The target is an XRE family transcriptional regulator from Lactococcus.

Target sequence: MTKTKLQIMREKKGLTVEQLVDKMFEEDVSKNVNFYLKIRLINKKLINLLENKVDPELGEHLIKHSYEEFAQALGCSVDELVEE

Starting antibody Fv, numbered sequentially along each chain: VH: QVQLVQSGAEVKKPGASVKVSCKASGYTFTDNPMHWVRQAPGQGLEWVGWIDPDNGRTFYAQKFRGRVTMTRDTSISTAYMELSRLRSDDTAVYYCARELDPSDSYNPLLNPWGRGTLVTVSS VL: QAVLTQPPSVSGAPGQRVTISCTGSSSNIGAGFGVHWYQQLPGTAPKLLIYENNNRPSGVPDRFSGSKSGTSASLAITGLQAEDEADYYCQSGDALYKGPVFGGGTQLTVL

All structures and binding changes described here were computed, and none was confirmed by measurement.

## Candidate 1: light-chain L96F

Light-chain L96, in CDR-L3, lay against target helix residues I42, N43 and L46, and its backbone hydrogen-bonded to target H65. Phenylalanine was predicted to be damaging, so the starting design remained the reference. The candidate could not be placed reliably on the target, but a rigid ring may be too bulky for this site.

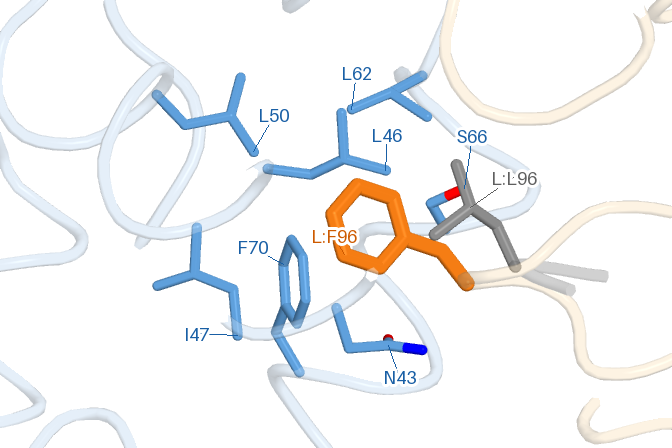
Light-chain L96F, with the old side chain in gray, the new one in orange and target residues including N43, L46 and L62 in blue. Dashes in these pictures mark polar contacts in a single prediction; some don't hold up in repeat predictions, and the text doesn't count them.

## Candidate 2: light-chain K98T

Light-chain K98, also in CDR-L3, touched target F25, hydrogen-bonded to the backbone of target M24 and formed a salt bridge with target E69. Threonine was expected to reduce affinity sharply. No dependable structure emerged; the short, branched side chain probably could not span the distance that lysine covered.

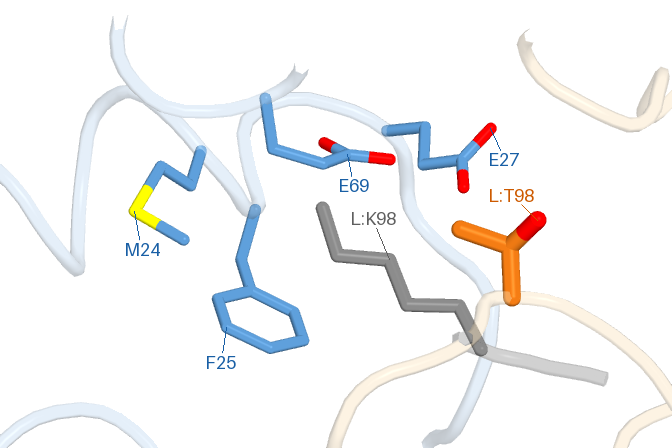
Light-chain K98T, overlaid on the reference pose, with target M24, F25 and E69.

## Candidate 3: heavy-chain R57Y

Heavy-chain R57, in CDR-H2, had no consistent contact with the target. Its replacement by tyrosine was predicted to be severely damaging, and the binding geometry became uncertain. The contacts did not explain this, although the positive charge may have complemented the nearby acidic target residues E27 and D28.

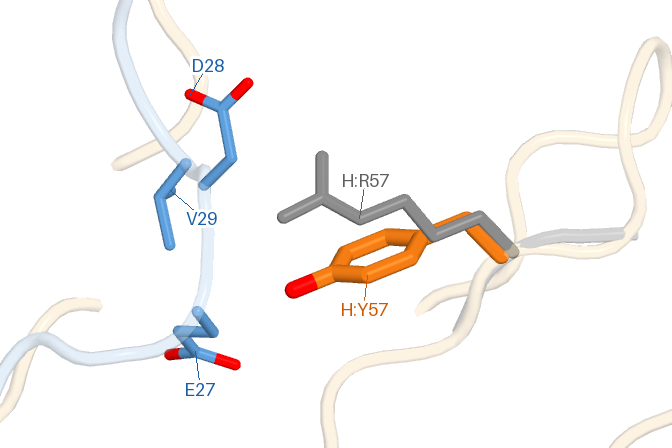
Heavy-chain R57Y, overlaid on the reference pose, with target E27, D28 and V29.

## Candidate 4: light-chain S27W

Light-chain S27, in CDR-L1, only grazed target I42, L58 and L62. With tryptophan, a large loss of affinity was expected. Its contacts could not be assigned, but the largest side chain may simply have lacked room beside this hydrophobic patch.

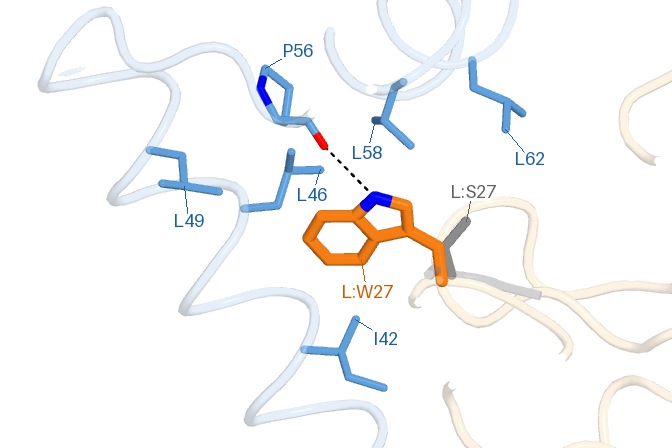
Light-chain S27W with target I42, L46, L58 and L62.

## Candidate 5: heavy-chain D104S and light-chain A31K

Heavy-chain D104, in CDR-H3, hydrogen-bonded to the backbone of target K31, while the backbone of light-chain A31, in CDR-L1, bonded to target K38. Together the replacements were predicted to be highly damaging, and no trustworthy complex resulted. Serine may have lost the aspartate's bond, or lysine may have repelled target K38; the two effects could not be separated.

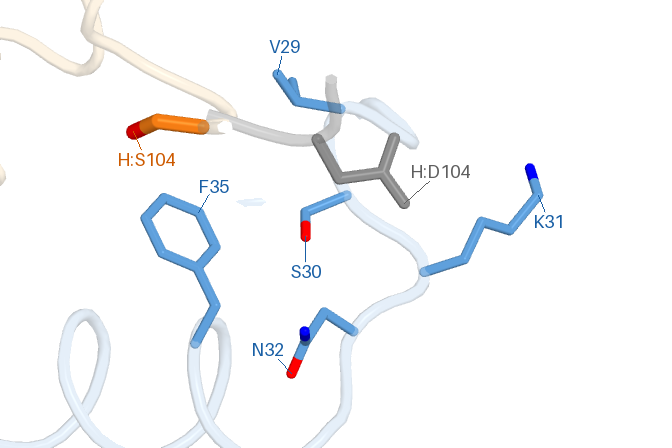
Heavy-chain D104S, overlaid on the reference pose, with target S30, K31 and N32.

## Candidate 6: light-chain D94E and Y97F

In CDR-L3, light-chain D94 rested against target L62, and light-chain Y97 against target H65. The pair of replacements was expected to reduce affinity. The new contacts were unclear, so either the longer acid or the missing hydroxyl could have been responsible, conservative though both changes were.

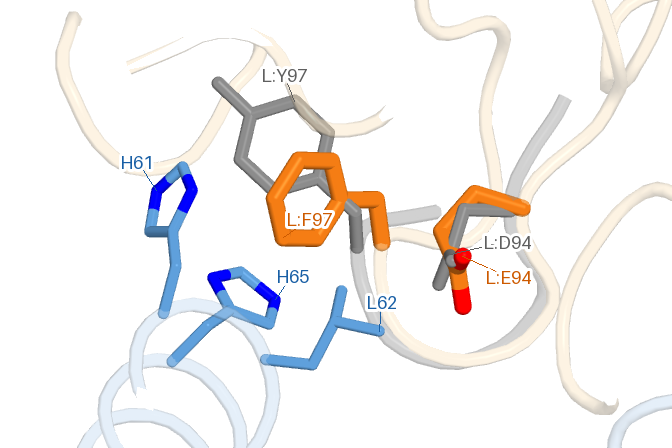
Light-chain D94E and Y97F with target H61, L62 and H65.

## Candidate 7: light-chain D94M

Here light-chain D94, the neighbor of target L62, was replaced alone. Methionine was predicted to be very damaging and gave no settled pose. Although a hydrophobic residue might seem a natural partner for leucine, the short aspartate may have helped to shape the loop.

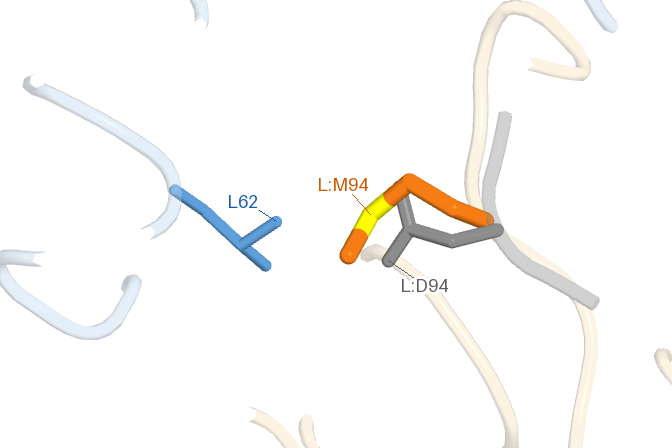
Light-chain D94M, overlaid on the reference pose, with target L62.

## Candidate 8: heavy-chain D104H

This candidate changed only heavy-chain D104, the hydrogen-bond partner of the target K31 backbone. Affinity was expected to fall steeply. The model offered no reliable arrangement, but a bulkier, mostly neutral histidine would plausibly be a poor substitute for a compact carboxylate accepting a backbone hydrogen bond.

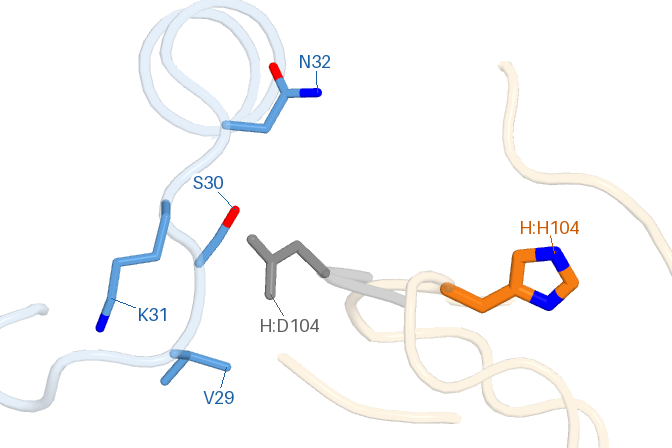
Heavy-chain D104H, overlaid on the reference pose, with target V29 through N32.

## Candidate 9: light-chain A95T

Light-chain A95, in CDR-L3, nestled against target I39 and I42, with its backbone bonded to target N43. Threonine was predicted to be strongly damaging, leaving the starting design as the reference. The pose was unresolved. Where a backbone approaches a helix this closely, even a small branched side chain may push it away.

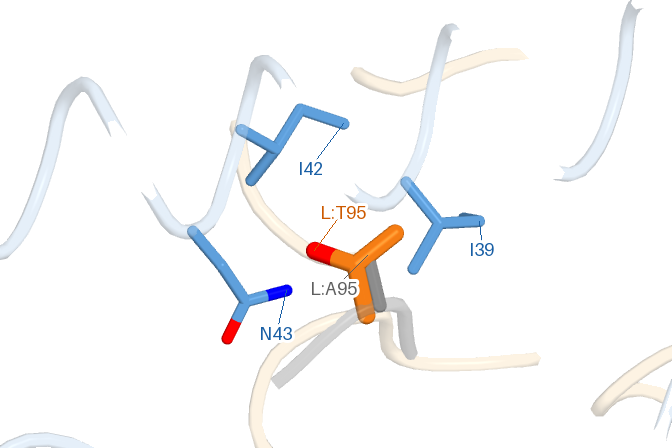
Light-chain A95T, overlaid on the reference pose, with target I39, I42 and N43.

## Candidate 10: heavy-chain P33S and light-chain L96I

Heavy-chain P33, in CDR-H1, made no lasting target contact, whereas light-chain L96 met target I42, N43 and L46. The combination was predicted to be advantageous and became the reference.

Light-chain I96 kept the contact with target L46 and the backbone bond to target H65, but traded target I42 and N43 for L58 and L62. Heavy-chain S33 still had no regular partner. Isoleucine branches closer to the backbone and may have fitted this leucine cluster better, though removing the proline could also have helped, so neither replacement earned sole credit.

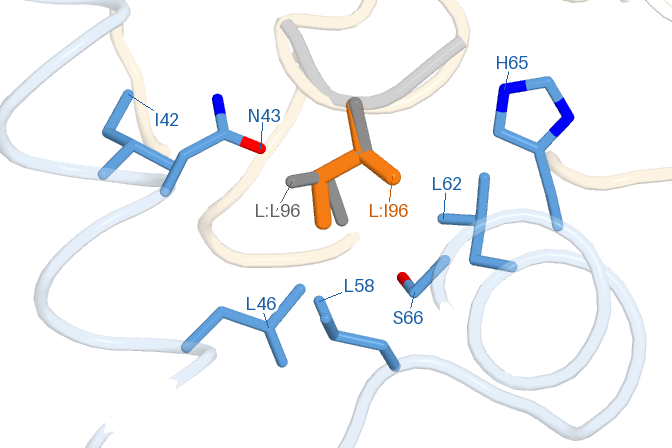
Light-chain L96I with target I42, N43, L46, L58, L62 and H65.

## Candidate 11: heavy-chain S105T

Heavy-chain S105, in CDR-H3, lightly brushed target S30. Threonine was expected to reduce affinity and was not kept. It hydrogen-bonded to target S30, and light-chain I96 gained contact with target I42, but heavy-chain W50 lost contact with target V29. The new bond may not have repaid the disturbed packing.

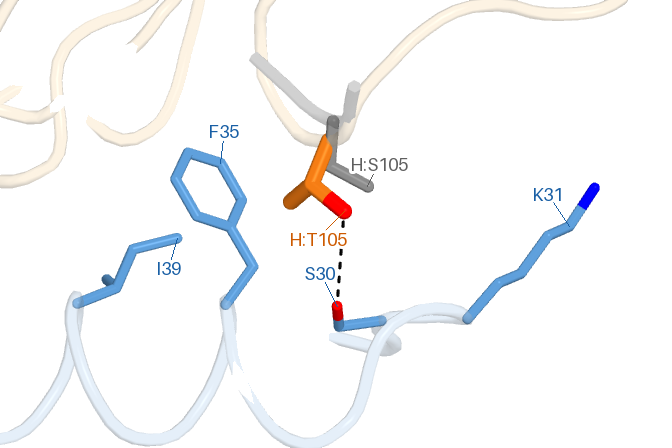
Heavy-chain S105T with target S30, K31, F35 and I39.

## Candidate 12: heavy-chain S105K

The same heavy-chain serine, at the edge of target S30, next became lysine. This was predicted to be damaging, and the reference stood. Lysine formed a salt bridge with target D28 and leaned on target F35, while light-chain F33 lost its contact with target I39. Both larger residues thus gained local contacts at a cost elsewhere, suggesting that a small one suited this position.

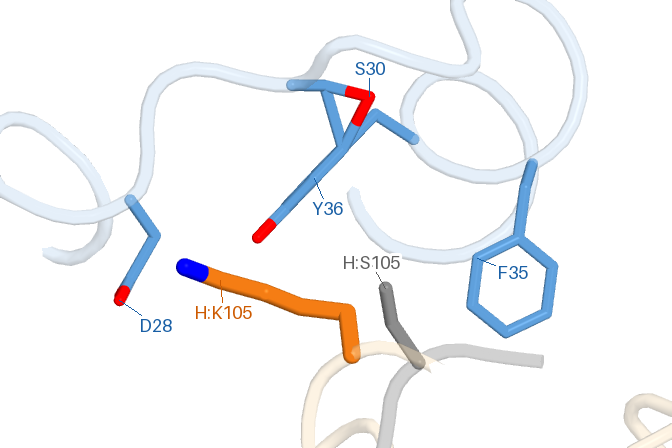
Heavy-chain S105K with target D28, S30, F35 and Y36.

## Candidate 13: heavy-chain N107T

Heavy-chain N107, in CDR-H3, had no stable partner on the target. Threonine was expected to enhance affinity greatly, and this candidate became the reference.

The new residue only skimmed target N32, but the antibody shifted its pose. The backbone of heavy-chain T30 now bonded to target K31, and heavy-chain W50 both pressed against and hydrogen-bonded to target Y36. Heavy-chain Q62 lost its packing with target H65 and E68, and heavy-chain Y106 its bond to target D28. The benefit was probably indirect, perhaps arising from a loop shape that seated the heavy chain better.

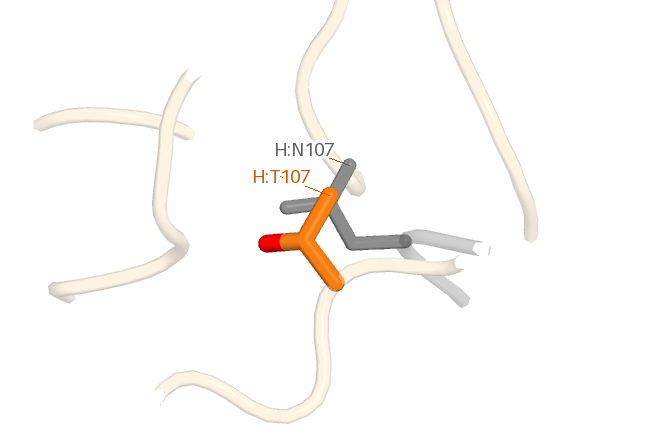
Heavy-chain N107T, with the old binder overlaid on the new pose and no target residue close enough to draw.

## Candidate 14: light-chain N28W and Y97T

Light-chain N28, in CDR-L1, lacked a persistent target contact. In the current reference, light-chain Y97 hydrogen-bonded to target H61 and lay across target L62 and H65. The double replacement was predicted to be severely damaging and was dropped. No credible pose was obtained. Threonine may have given up the ring's contacts, or tryptophan may have crowded the interface.

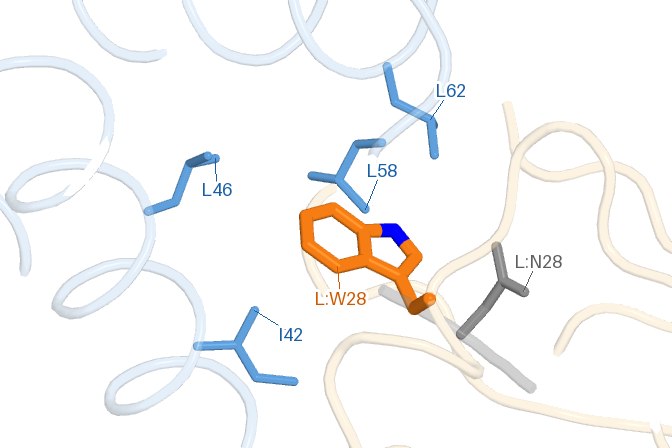
Light-chain N28W with target I42, L46, L58 and L62.

## Candidate 15: light-chain K98M

Light-chain K98 still engaged target M24, F25 and E69, and now also touched target I39 and bonded through its backbone to target Y36. Methionine was predicted to be advantageous and was carried into the reference.

It gave up the salt bridge and the bond to target M24, but lay against target F25, I39 and E69 and kept the backbone bond. Heavy-chain W50 gained contact with target S30, and heavy-chain Q62 gained hydrogen bonds to target H65. Meanwhile, heavy-chain D52 and N55 lost their bonds to target S30, and heavy-chain R65 its packing with target Q72. Set beside the threonine result on the starting design, this suggested that a long, flexible side chain mattered more than charge.

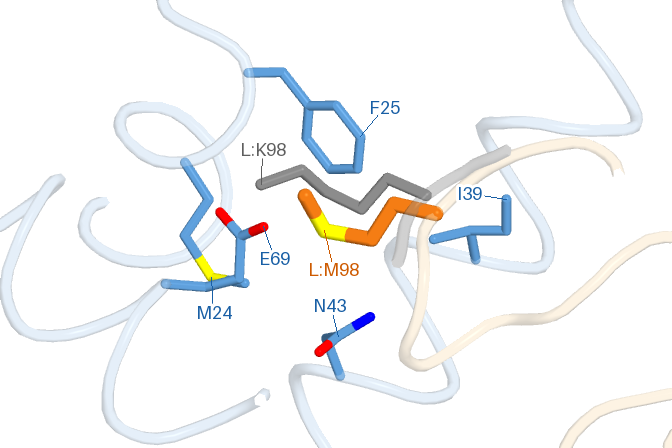
Light-chain K98M with target M24, F25, I39 and E69.

## Candidate 16: heavy-chain P102Y

Heavy-chain P102, in CDR-H3, sat against target N32. Tyrosine was predicted to be tolerated, with essentially no change, so the reference kept proline. The ring found no consistent target contact, which suggested that the proline's contact contributed little.

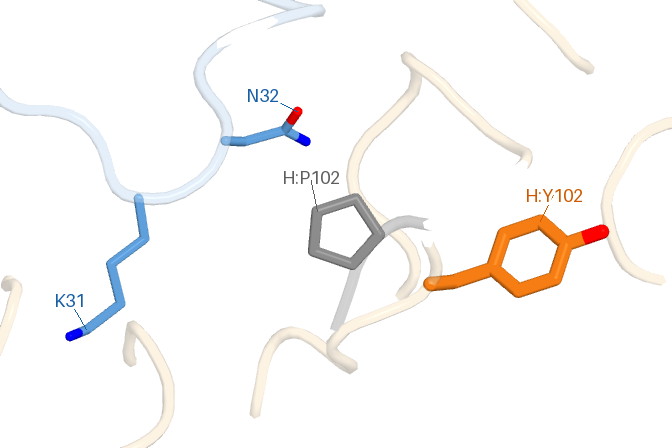
Heavy-chain P102Y with target K31 and N32.

## The final design and what the predictions favor

Candidate 15 was the best overall, carrying heavy-chain P33S and N107T with light-chain L96I and K98M. Together these were expected to enhance affinity greatly over the start, and the interface was modelled with confidence.

Final sequence: VH: QVQLVQSGAEVKKPGASVKVSCKASGYTFTDNSMHWVRQAPGQGLEWVGWIDPDNGRTFYAQKFRGRVTMTRDTSISTAYMELSRLRSDDTAVYYCARELDPSDSYTPLLNPWGRGTLVTVSS VL: QAVLTQPPSVSGAPGQRVTISCTGSSSNIGAGFGVHWYQQLPGTAPKLLIYENNNRPSGVPDRFSGSKSGTSASLAITGLQAEDEADYYCQSGDAIYMGPVFGGGTQLTVL

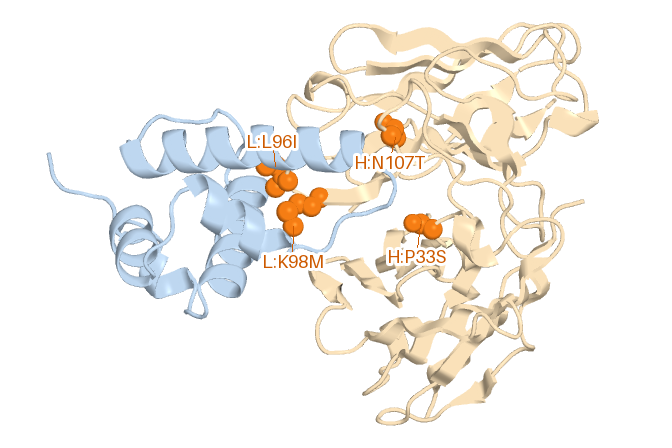
The whole final complex, with the target in pale blue, the binder in pale orange and side chains that differ from the start as orange spheres.

The predictions favored a closely fitted CDR-L3 against the target's helices. That meant a small light-chain A95 beside target I39 and I42, a branched aliphatic light-chain I96 at target L58 and L62, an aromatic light-chain Y97 at target H61 and H65, and a long, nonpolar light-chain M98 reaching target F25 and I39.

Aromatic residues carried much of the remaining interface: light-chain F33 and heavy-chain Y106 met target F35, while heavy-chain W50 and F59 met target Y36. Around them, heavy-chain D52, R57 and R65 formed salt bridges with target K31, D28 and E69, respectively. In CDR-H3, the predictions favored threonine at heavy-chain position 107 and retention of heavy-chain D104 and S105.

They disfavored added bulk at light-chain positions 27, 95 and 96, a short side chain at light-chain position 98, and the tested replacements of light-chain D94 and heavy-chain R57. Overall, they favored preserving the fit against the target's hydrophobic surface over adding an isolated hydrogen bond or salt bridge.